The target was the putative HNH nuclease YajD from Dorea.

Target sequence: MAEWTKEKIKQLIAEDKLYRFYKSREWKELKEKVLKEFHNECLWCREKGIISKAEEVHHIQYVKKYPELALCEYYDYRGQRYRNLVPLCHDCHDRAHERMKYKKKKQVNEERW

Starting minibinder sequence: QAIISKFFDAAEAGDLRGLEQVAREAERLIRRAMRDGSGKEFLPVYAWLERQAEELLEEARNQ

Backbone model:
């Protein structure tokens, strides 16, 4: 039986324990598979014409929004299959999670909470 | 300039027109890749960029 079901991931998110998923053997094995498939090259840097070592794997469909896709290498959208897990260097991974420049004014208010 | 760089420049600047241009460019690149395979290895980049640009534009419209 799959231990990391949609329901389990939703529970971890609600309890602020998603780190347990990311420490799991299942995630680490899938991450290693994806990194190896891309020869440890950051995909976003490659689109810029730059070679950089990938050390992270990013979910195109965020786990918090789509817990059912947490261990899915691909997803289907409008009859097409897209890759869900992409290799990124640390900088690109950080930037992928940081949309904050656009939200600077909102973020100031939210940070006071 | 690579489309991913255009996205981050536009997002950092709050440039809504730039975000619209990124979304349209991402859609065009996806269609080209599906049609003839050009840039197919970057489909996840284009898909991510289109979605991110559209979400930022929607957020701006709802303010």
């Amino acid at each position: 039986m799959a231990e990391w079901t949609k329901e389990k991931i939703k529970q971890l998110i609600a309890e602020d324990k998603l780190y347990r998923f990311y420490k799991s053997r299942e995630w680490k094995e899938l991450k290693e598979k994806v990194l190896k498939e891309f020869h440890n090259e950051c995909l976003w840097c490659r689109e810029k014409g730059i070679i950089s070592k990938a050390e992270e794997v990013h979910h195109i469909q965020y786990v918090k929004k789509y817990p059912e896709l947490a261990l899915c290498e691909y997803y289907d959208y409008r009859g097409q299959r897209y890759r869900n897990l992409v290799p990124l260097c640390h900088d690109c991974h950080d930037r992928a999670h940081e949309r904050m420049k656009y939200k600077k004014k909102k973020q100031v208010n939210e940070e006071r909470w | 300039q690579a489309i991913i760089s255009k996205f981050f420049d536009a997002a950092e600047a709050g440039d809504l027109r730039g975000l619209e241009q990124v979304a349209r460019e991402a859609e065009r690149l996806i269609r080209r890749a599906m049609r003839d395979g050009s840039g197919k290895e970057f489909l996840p980049v284009y898909a991510w960029l289109e979605r991110q640009a559209e979400e930022l534009l929607e957020e701006a419209r709802n303010q």

All structures and binding changes described here were computed predictions, not laboratory measurements.

The first design introduced Pro44Glu and Leu56Met into the starting binder, which served as the template. Pro44 had rested on target Leu43, Arg83 and Val86, and Leu56 on target Arg99. Versus the template, predicted binding was far worse. Met56 kept its contact, but Glu44 lost Leu43, and binder Met34 left target Tyr82. A carboxylate probably suited this largely nonpolar site poorly.

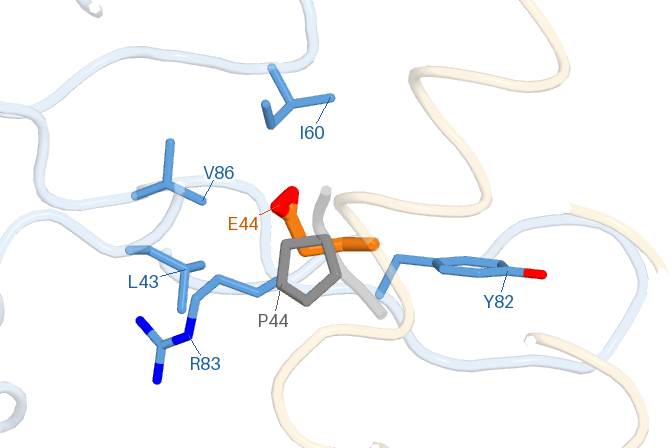
Pro44Glu beside target Leu43, Arg83 and Val86, with the old side chain gray, the new one orange and target residues blue. These views use one predicted model apiece and draw its polar contacts as dashes; a bond that most other predictions lack is treated as absent in the text.

The next design combined Glu41Lys, Phe42Lys and Ala60Thr. Phe42, in a loop, had lain against target Leu43, Arg46 and Glu47, whereas the other two residues only grazed the target. The computed call was a steep fall in binding. No reliable pose emerged, although losing the phenyl ring and placing two positive charges near Arg46 were plausible causes.

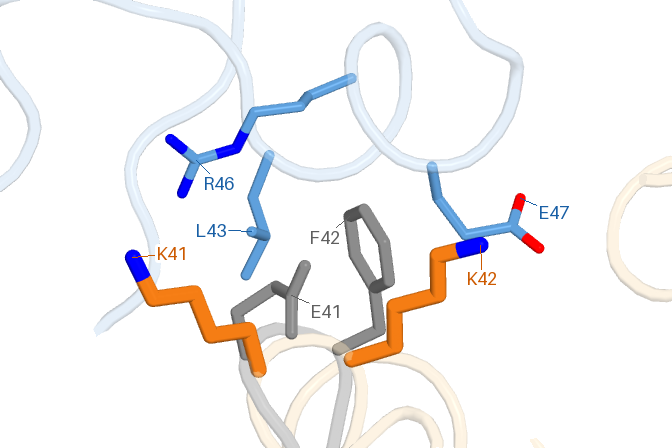
Phe42Lys and Glu41Lys with target Leu43, Arg46 and Glu47.

Ala2Glu, Tyr46Arg and Arg51Asn followed. Ala2 had touched target Glu47 and Lys48, Tyr46 had brushed Glu47, and Arg51 had hydrogen-bonded to target Tyr66, close to the like charge of Lys65. Predicted engagement faded sharply. The binder could not be placed with confidence, leaving the responsible replacement unidentified.

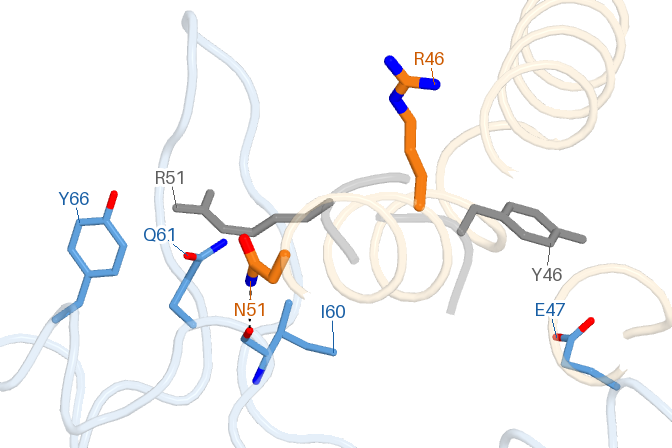
Arg51Asn and Tyr46Arg with target Glu47, Ile60, Gln61 and Tyr66.

Ile3Val and Ser5His altered two first-helix residues that had only skimmed target Glu47 and Lys48, respectively. Relative to the template, modelled affinity was greatly lowered. His5 settled against Lys48 and contacts appeared elsewhere, but binder Ile4 lost its backbone hydrogen bond to Glu47. That loss may have outweighed the gains.

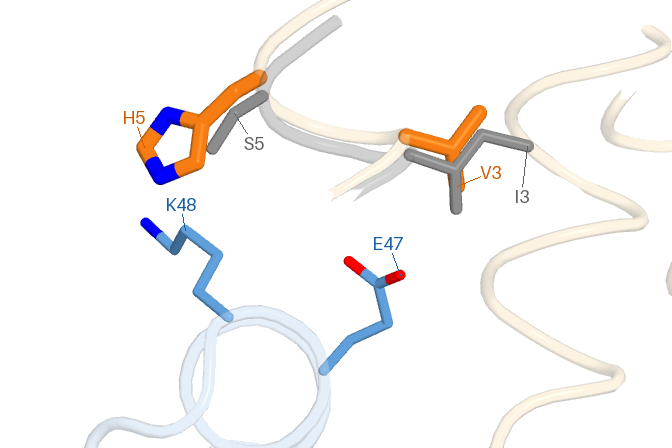
Ser5His and Ile3Val with target Glu47 and Lys48.

The binder was then changed by Ile4Arg, Glu59Asp and Gln63Leu. Besides its backbone bond, Ile4 had packed against target Trp44 and Lys48. Glu59 had formed salt bridges with target Arg99 and Lys103, and Gln63 had no lasting partner. Severe impairment of binding was predicted, with no dependable pose. Arginine may have been repelled by Lys48, and the shorter aspartate may have fallen short of its partners.

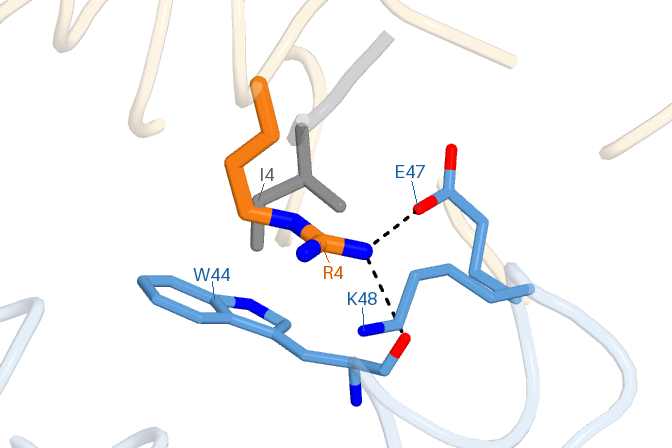
Ile4Arg with target Trp44, Glu47 and Lys48.

Ile4Met revisited the residue lying on target Trp44 and Lys48, together with Ala60Phe at a position just reaching target Tyr102. In this binder, the pair greatly reduced predicted binding. Met4 kept both packing partners and Phe60 met target Lys106, but the backbone bond to target Glu47 disappeared again, as did its contact with binder Ala2. Branched isoleucine perhaps held this segment in position better.

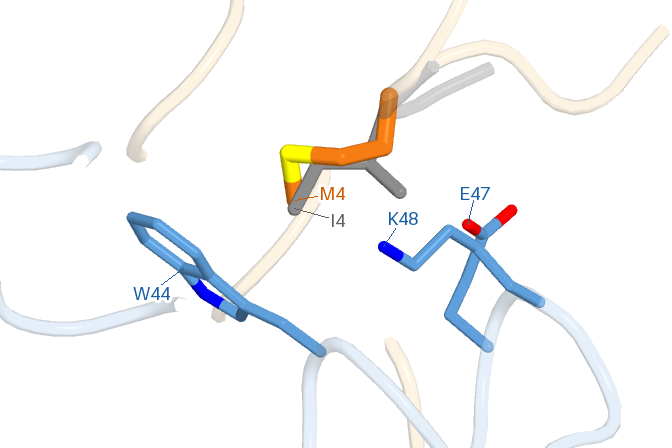
Ile4Met with target Trp44, Glu47 and Lys48.

Another design carried Gly14Ile, Val45Trp and Arg51Trp. Gly14 had scarcely met target Tyr102, Val45 had sat against target Leu43 and Trp44, and Arg51 against target Tyr66. Compared with the template, it was expected to bind far worse. No credible pose was obtained; an indole may have been too bulky for the space valine occupied.

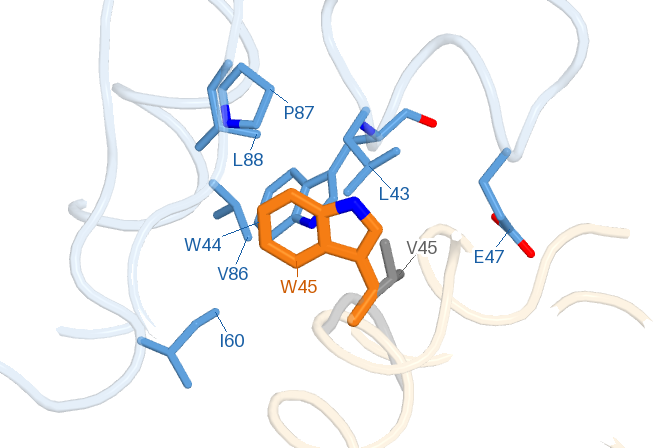
Val45Trp among target Leu43, Trp44, Ile60 and Val86.

Glu41Tyr and Arg51Met replaced a loop glutamate at the fringe of target Leu43 and Arg46, and the arginine near target Lys65 and Tyr66. The computed call was a large rise in binding, and this design became the template. Tyr41 packed against target Phe38, Leu43 and Arg46, hydrogen-bonding to the last. Met51 lay on target Ile60, and binder Leu43 gained target Tyr82. Added nonpolar burial and relief of charge repulsion probably helped, although neither replacement was tested alone.

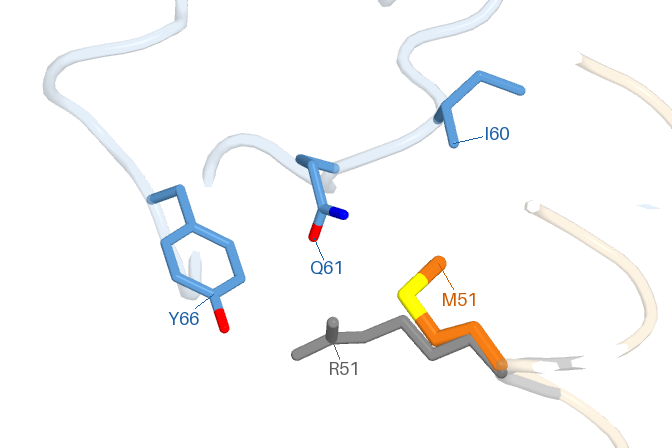
Arg51Met with target Ile60, Gln61 and Tyr66.

Phe7Tyr and Gln52Arg changed two residues that touched target Arg99 in the new template, Gln52 also through hydrogen bonds. Predicted engagement remained about steady, and the template was kept. Tyr7 made no persistent contact, while Arg52 packed against and hydrogen-bonded to target Tyr62. This may have offset its proximity to the positive Arg99.

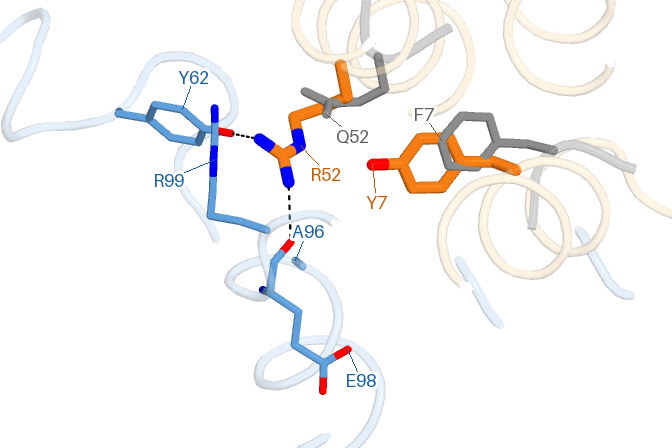
Gln52Arg and Phe7Tyr with target Tyr62, Ala96 and Arg99.

Ile3Met, Ala11Met and Met34Phe came next. Ile3 and Ala11 had been marginal to target Glu47 and Tyr102, while Met34, in the second helix, had rested on target Gln80 and Tyr82. Modelled affinity was raised, and all three were carried into the template. Met3 made a backbone hydrogen bond to Glu47, Met11 grazed target Arg99, and Phe34 kept its predecessor's partners. The extra bond or the aromatic packing could have been responsible.

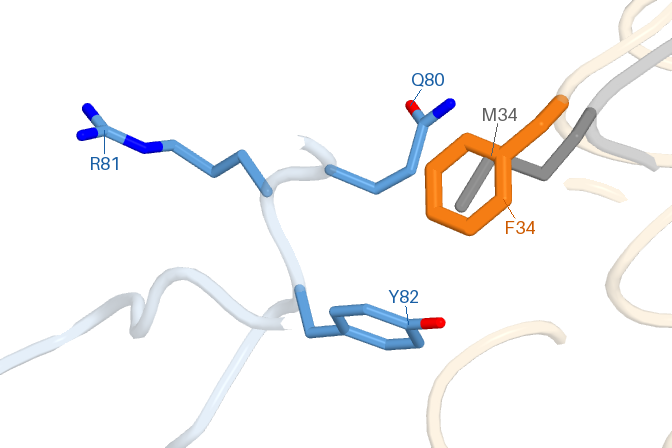
Met34Phe with target Gln80, Arg81 and Tyr82.

The binder next received Tyr41His and Leu56Val. In the current template, Tyr41 lay on target Phe38 and Leu43, and Leu56 on target Arg99. No net effect on binding was predicted, and neither was adopted. His41 preserved both contacts, while Val56 barely reached Arg99. A smaller ring apparently sufficed at position 41, and close packing at 56 seemed dispensable.

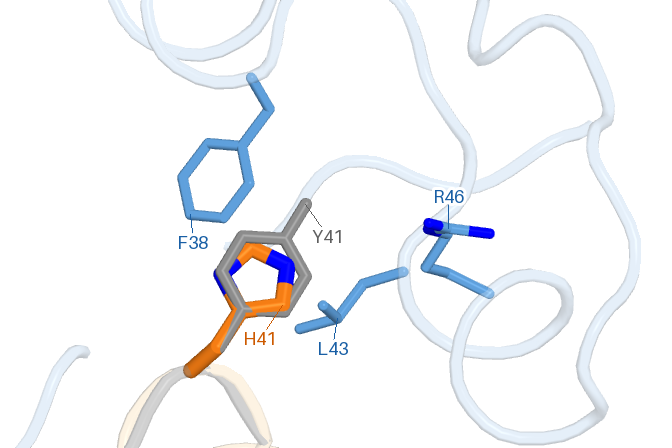
Tyr41His with target Phe38, Leu43 and Arg46.

Phe34Trp, Met51Leu and Glu55Asn were made together. Phe34 had contacted target Gln80 and Tyr82, Met51 target Ile60 and Gln61, and Glu55 had formed salt bridges with target Arg99 and Lys103. The combination reduced predicted binding. Trp34 added target Arg81, but Leu51 made only glancing contacts, Asn55 lacked the salt bridges, and binder Phe42 left target Leu43 and Arg46. Lost reach and lost charge probably both mattered.

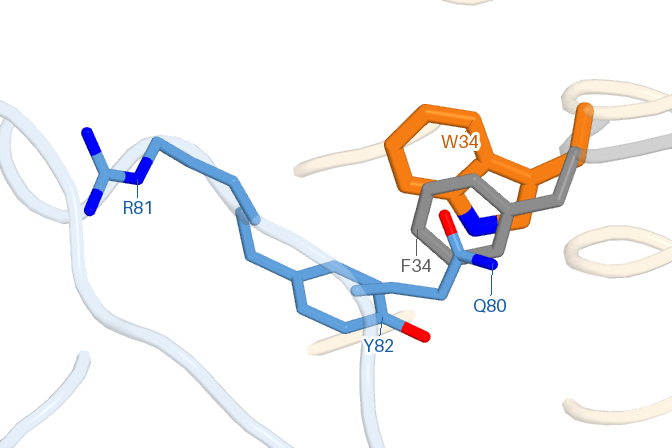
Phe34Trp with target Gln80, Arg81 and Tyr82.

Ala2Ser and Phe8Trp changed residues lying against target Glu47 and Lys48, and target Trp44 and Arg95, respectively. Versus the template, this design was predicted to bind about equally well and was not retained. Ser2 kept both partners, while Trp8 exchanged Trp44 for target Arg99, apparently an even trade.

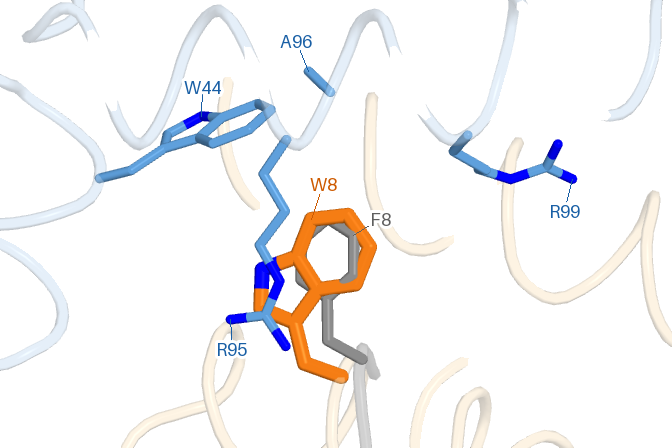
Phe8Trp with target Trp44, Arg95 and Arg99.

Met11Tyr and Pro44Ile replaced a methionine at the edge of target Arg99 and the proline seated on target Leu43, Arg83 and Val86. The computed call was that binding went down. Tyr11 packed on Arg99, and Ile44 added target Ile60 and Leu85 but lost Leu43. Binder Trp48 also lost its hydrogen bond to target His58. Proline's compact shape, near the start of the third helix, thus seemed more important than hydrophobicity alone.

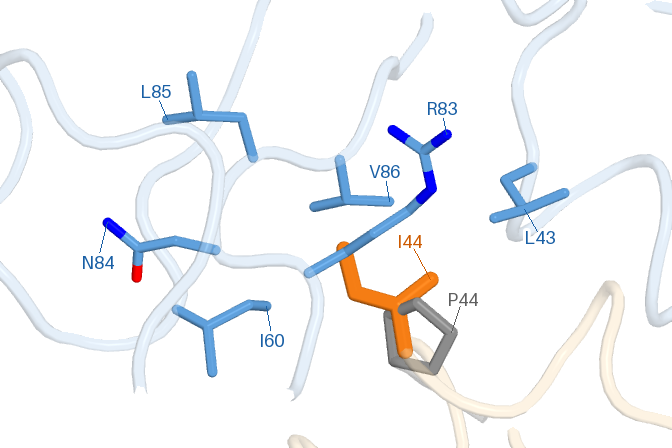
Pro44Ile with target Leu43, Ile60, Arg83, Leu85 and Val86.

Phe8Tyr and Phe34Asn altered the rings lying on target Trp44 and Arg95, and on target Gln80 and Tyr82. Engagement was expected to hold roughly steady, so the template stood. Tyr8 left Trp44 but hydrogen-bonded to the target backbone at Arg95 and Ala96. Asn34 kept Gln80 and hydrogen-bonded to Tyr82. Polar bonds seemingly compensated for lost packing, suggesting that position 34 did not require a ring.

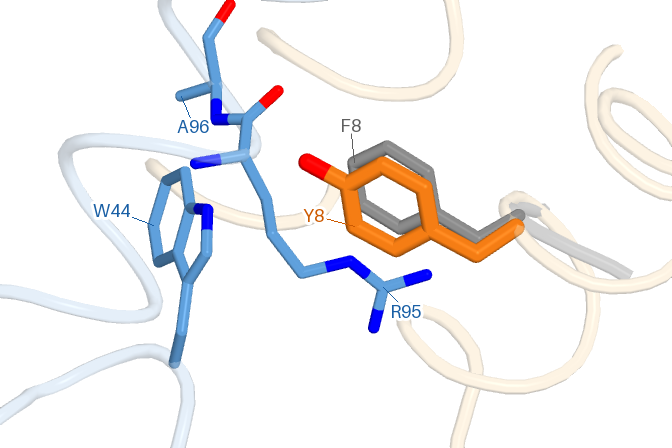
Phe8Tyr with target Trp44, Arg95 and Ala96.

Phe42Trp and Trp48His were then considered. Phe42 had covered target Leu43, Arg46 and Glu47, while Trp48 had packed against target Trp44, Ile60 and Ala96 and hydrogen-bonded to His58. Modelled affinity was greatly lowered, and the binder adopted a different pose. Trp42 lay on target Trp44 and Glu47; His48 kept only Ile60 of its former partners and bonded to target Gln61 and Tyr75. Histidine was probably too small to fill the indole's site.

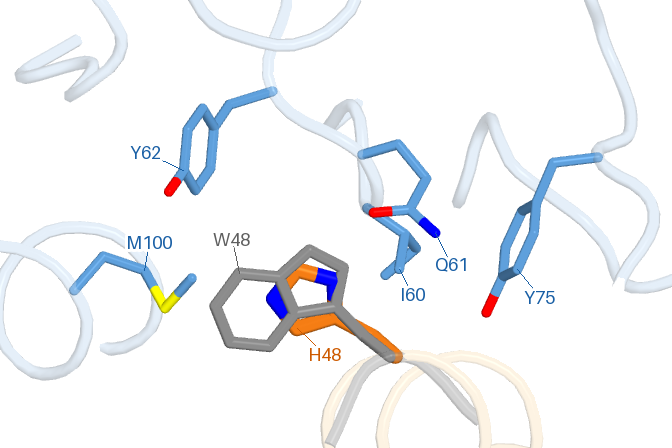
Trp48His with target Ile60, Gln61, Tyr62 and Tyr75, the old binder being laid onto the new pose.

The binder was also changed by Tyr46His, Leu56Glu and Glu59Phe. Leu56 had rested on target Arg99, whereas Tyr46 only brushed target Glu47, and Glu59 by now only grazed target Arg99 and Lys103. The prediction was a marked impairment of binding, without a trustworthy pose. The modest original contacts did not explain so large a loss.

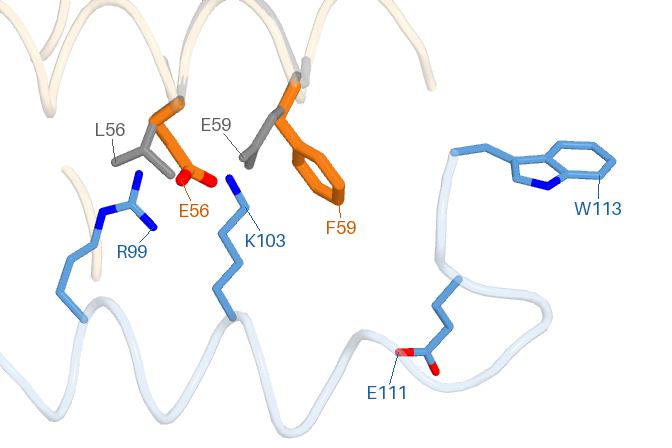
Leu56Glu and Glu59Phe near target Arg99 and Lys103, with the variant laid onto the earlier design's pose.

Phe42Gln, Pro44His and Met51Gln put polar side chains in place of residues that together covered target Leu43, Arg46, Glu47, Ile60, Gln61, Arg83 and Val86. In this binder, they sharply reduced predicted binding. On the target, Gln42 retained only Glu47 and His44 only Val86, while Gln51 gave up Ile60 and hydrogen-bonded to Gln61. That bond was probably poor compensation for the lost nonpolar packing.

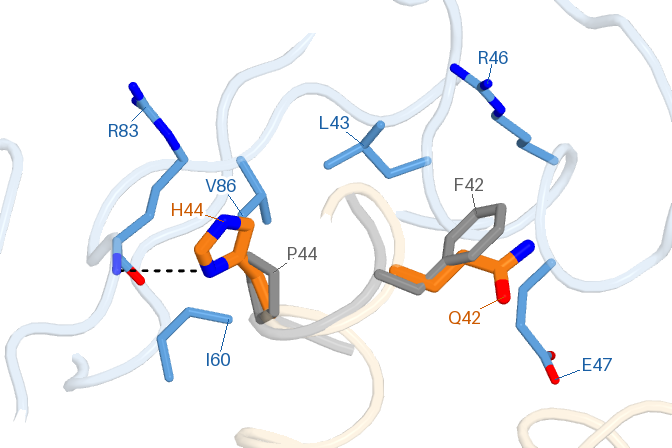
Pro44His and Phe42Gln with target Leu43, Arg46, Glu47, Arg83 and Val86.

Ile30Thr and Glu59Thr replaced an isoleucine resting on target Tyr82 and the glutamate loosely adjoining target Arg99 and Lys103. Versus the template, predicted binding was worse. Thr30 hardly reached Tyr82, and Thr59 only grazed target Lys104. Binder Phe8 also lost target Trp44, and binder Phe42 lost target Leu43 and Arg46, suggesting that the effects spread across the interface.

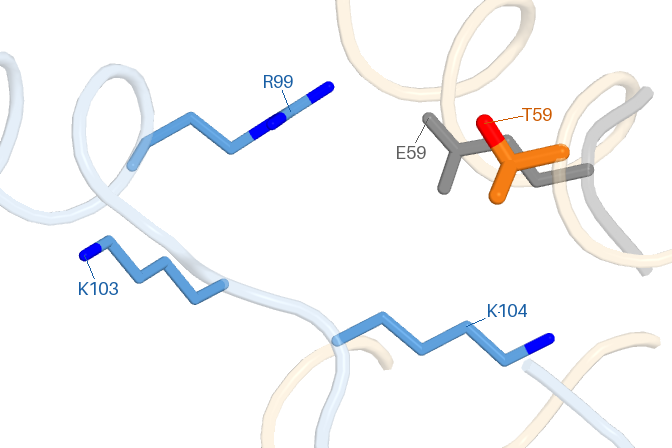
Glu59Thr with target Arg99, Lys103 and Lys104.

The best design overall therefore carried Ile3Met, Ala11Met, Met34Phe, Glu41Tyr and Arg51Met. It was predicted to bind far better than the starting binder, with a confidently modelled interface.

Final sequence: QAMISKFFDAMEAGDLRGLEQVAREAERLIRRAFRDGSGKYFLPVYAWLEMQAEELLEEARNQ

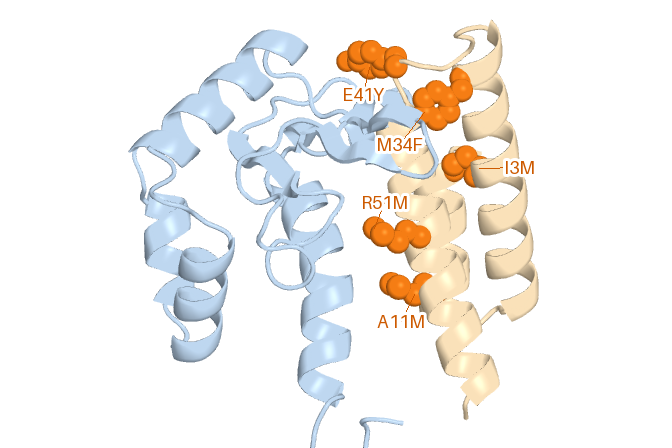
The final complex, with the target pale blue, the binder pale orange and side chains differing from the start shown as orange spheres.

The predictions favored a largely nonpolar core on the binder: Phe42, Pro44 and Val45 around target Leu43, Trp48 against target Trp44, Ile60 and His58, and the long, uncharged Met51 on target Ile60. A ring at binder position 41, tyrosine or histidine, suited target Phe38. Around this core, they favored binder Ile4 with the backbone bonds from positions 3 and 4 to target Glu47, an aromatic residue at 8 against target Arg95, Ile30 on target Tyr82, and glutamates at 55 and 59 near target Arg99 and Lys103. Binder positions 8, 34 and 52 appeared comparatively tolerant.

The predictions disfavored replacing binder Ile4, Phe42 or Pro44, enlarging Val45, shrinking Trp48, making position 51 polar, or removing either glutamate. Because every design combined replacements, these preferences remained inferences about individual positions.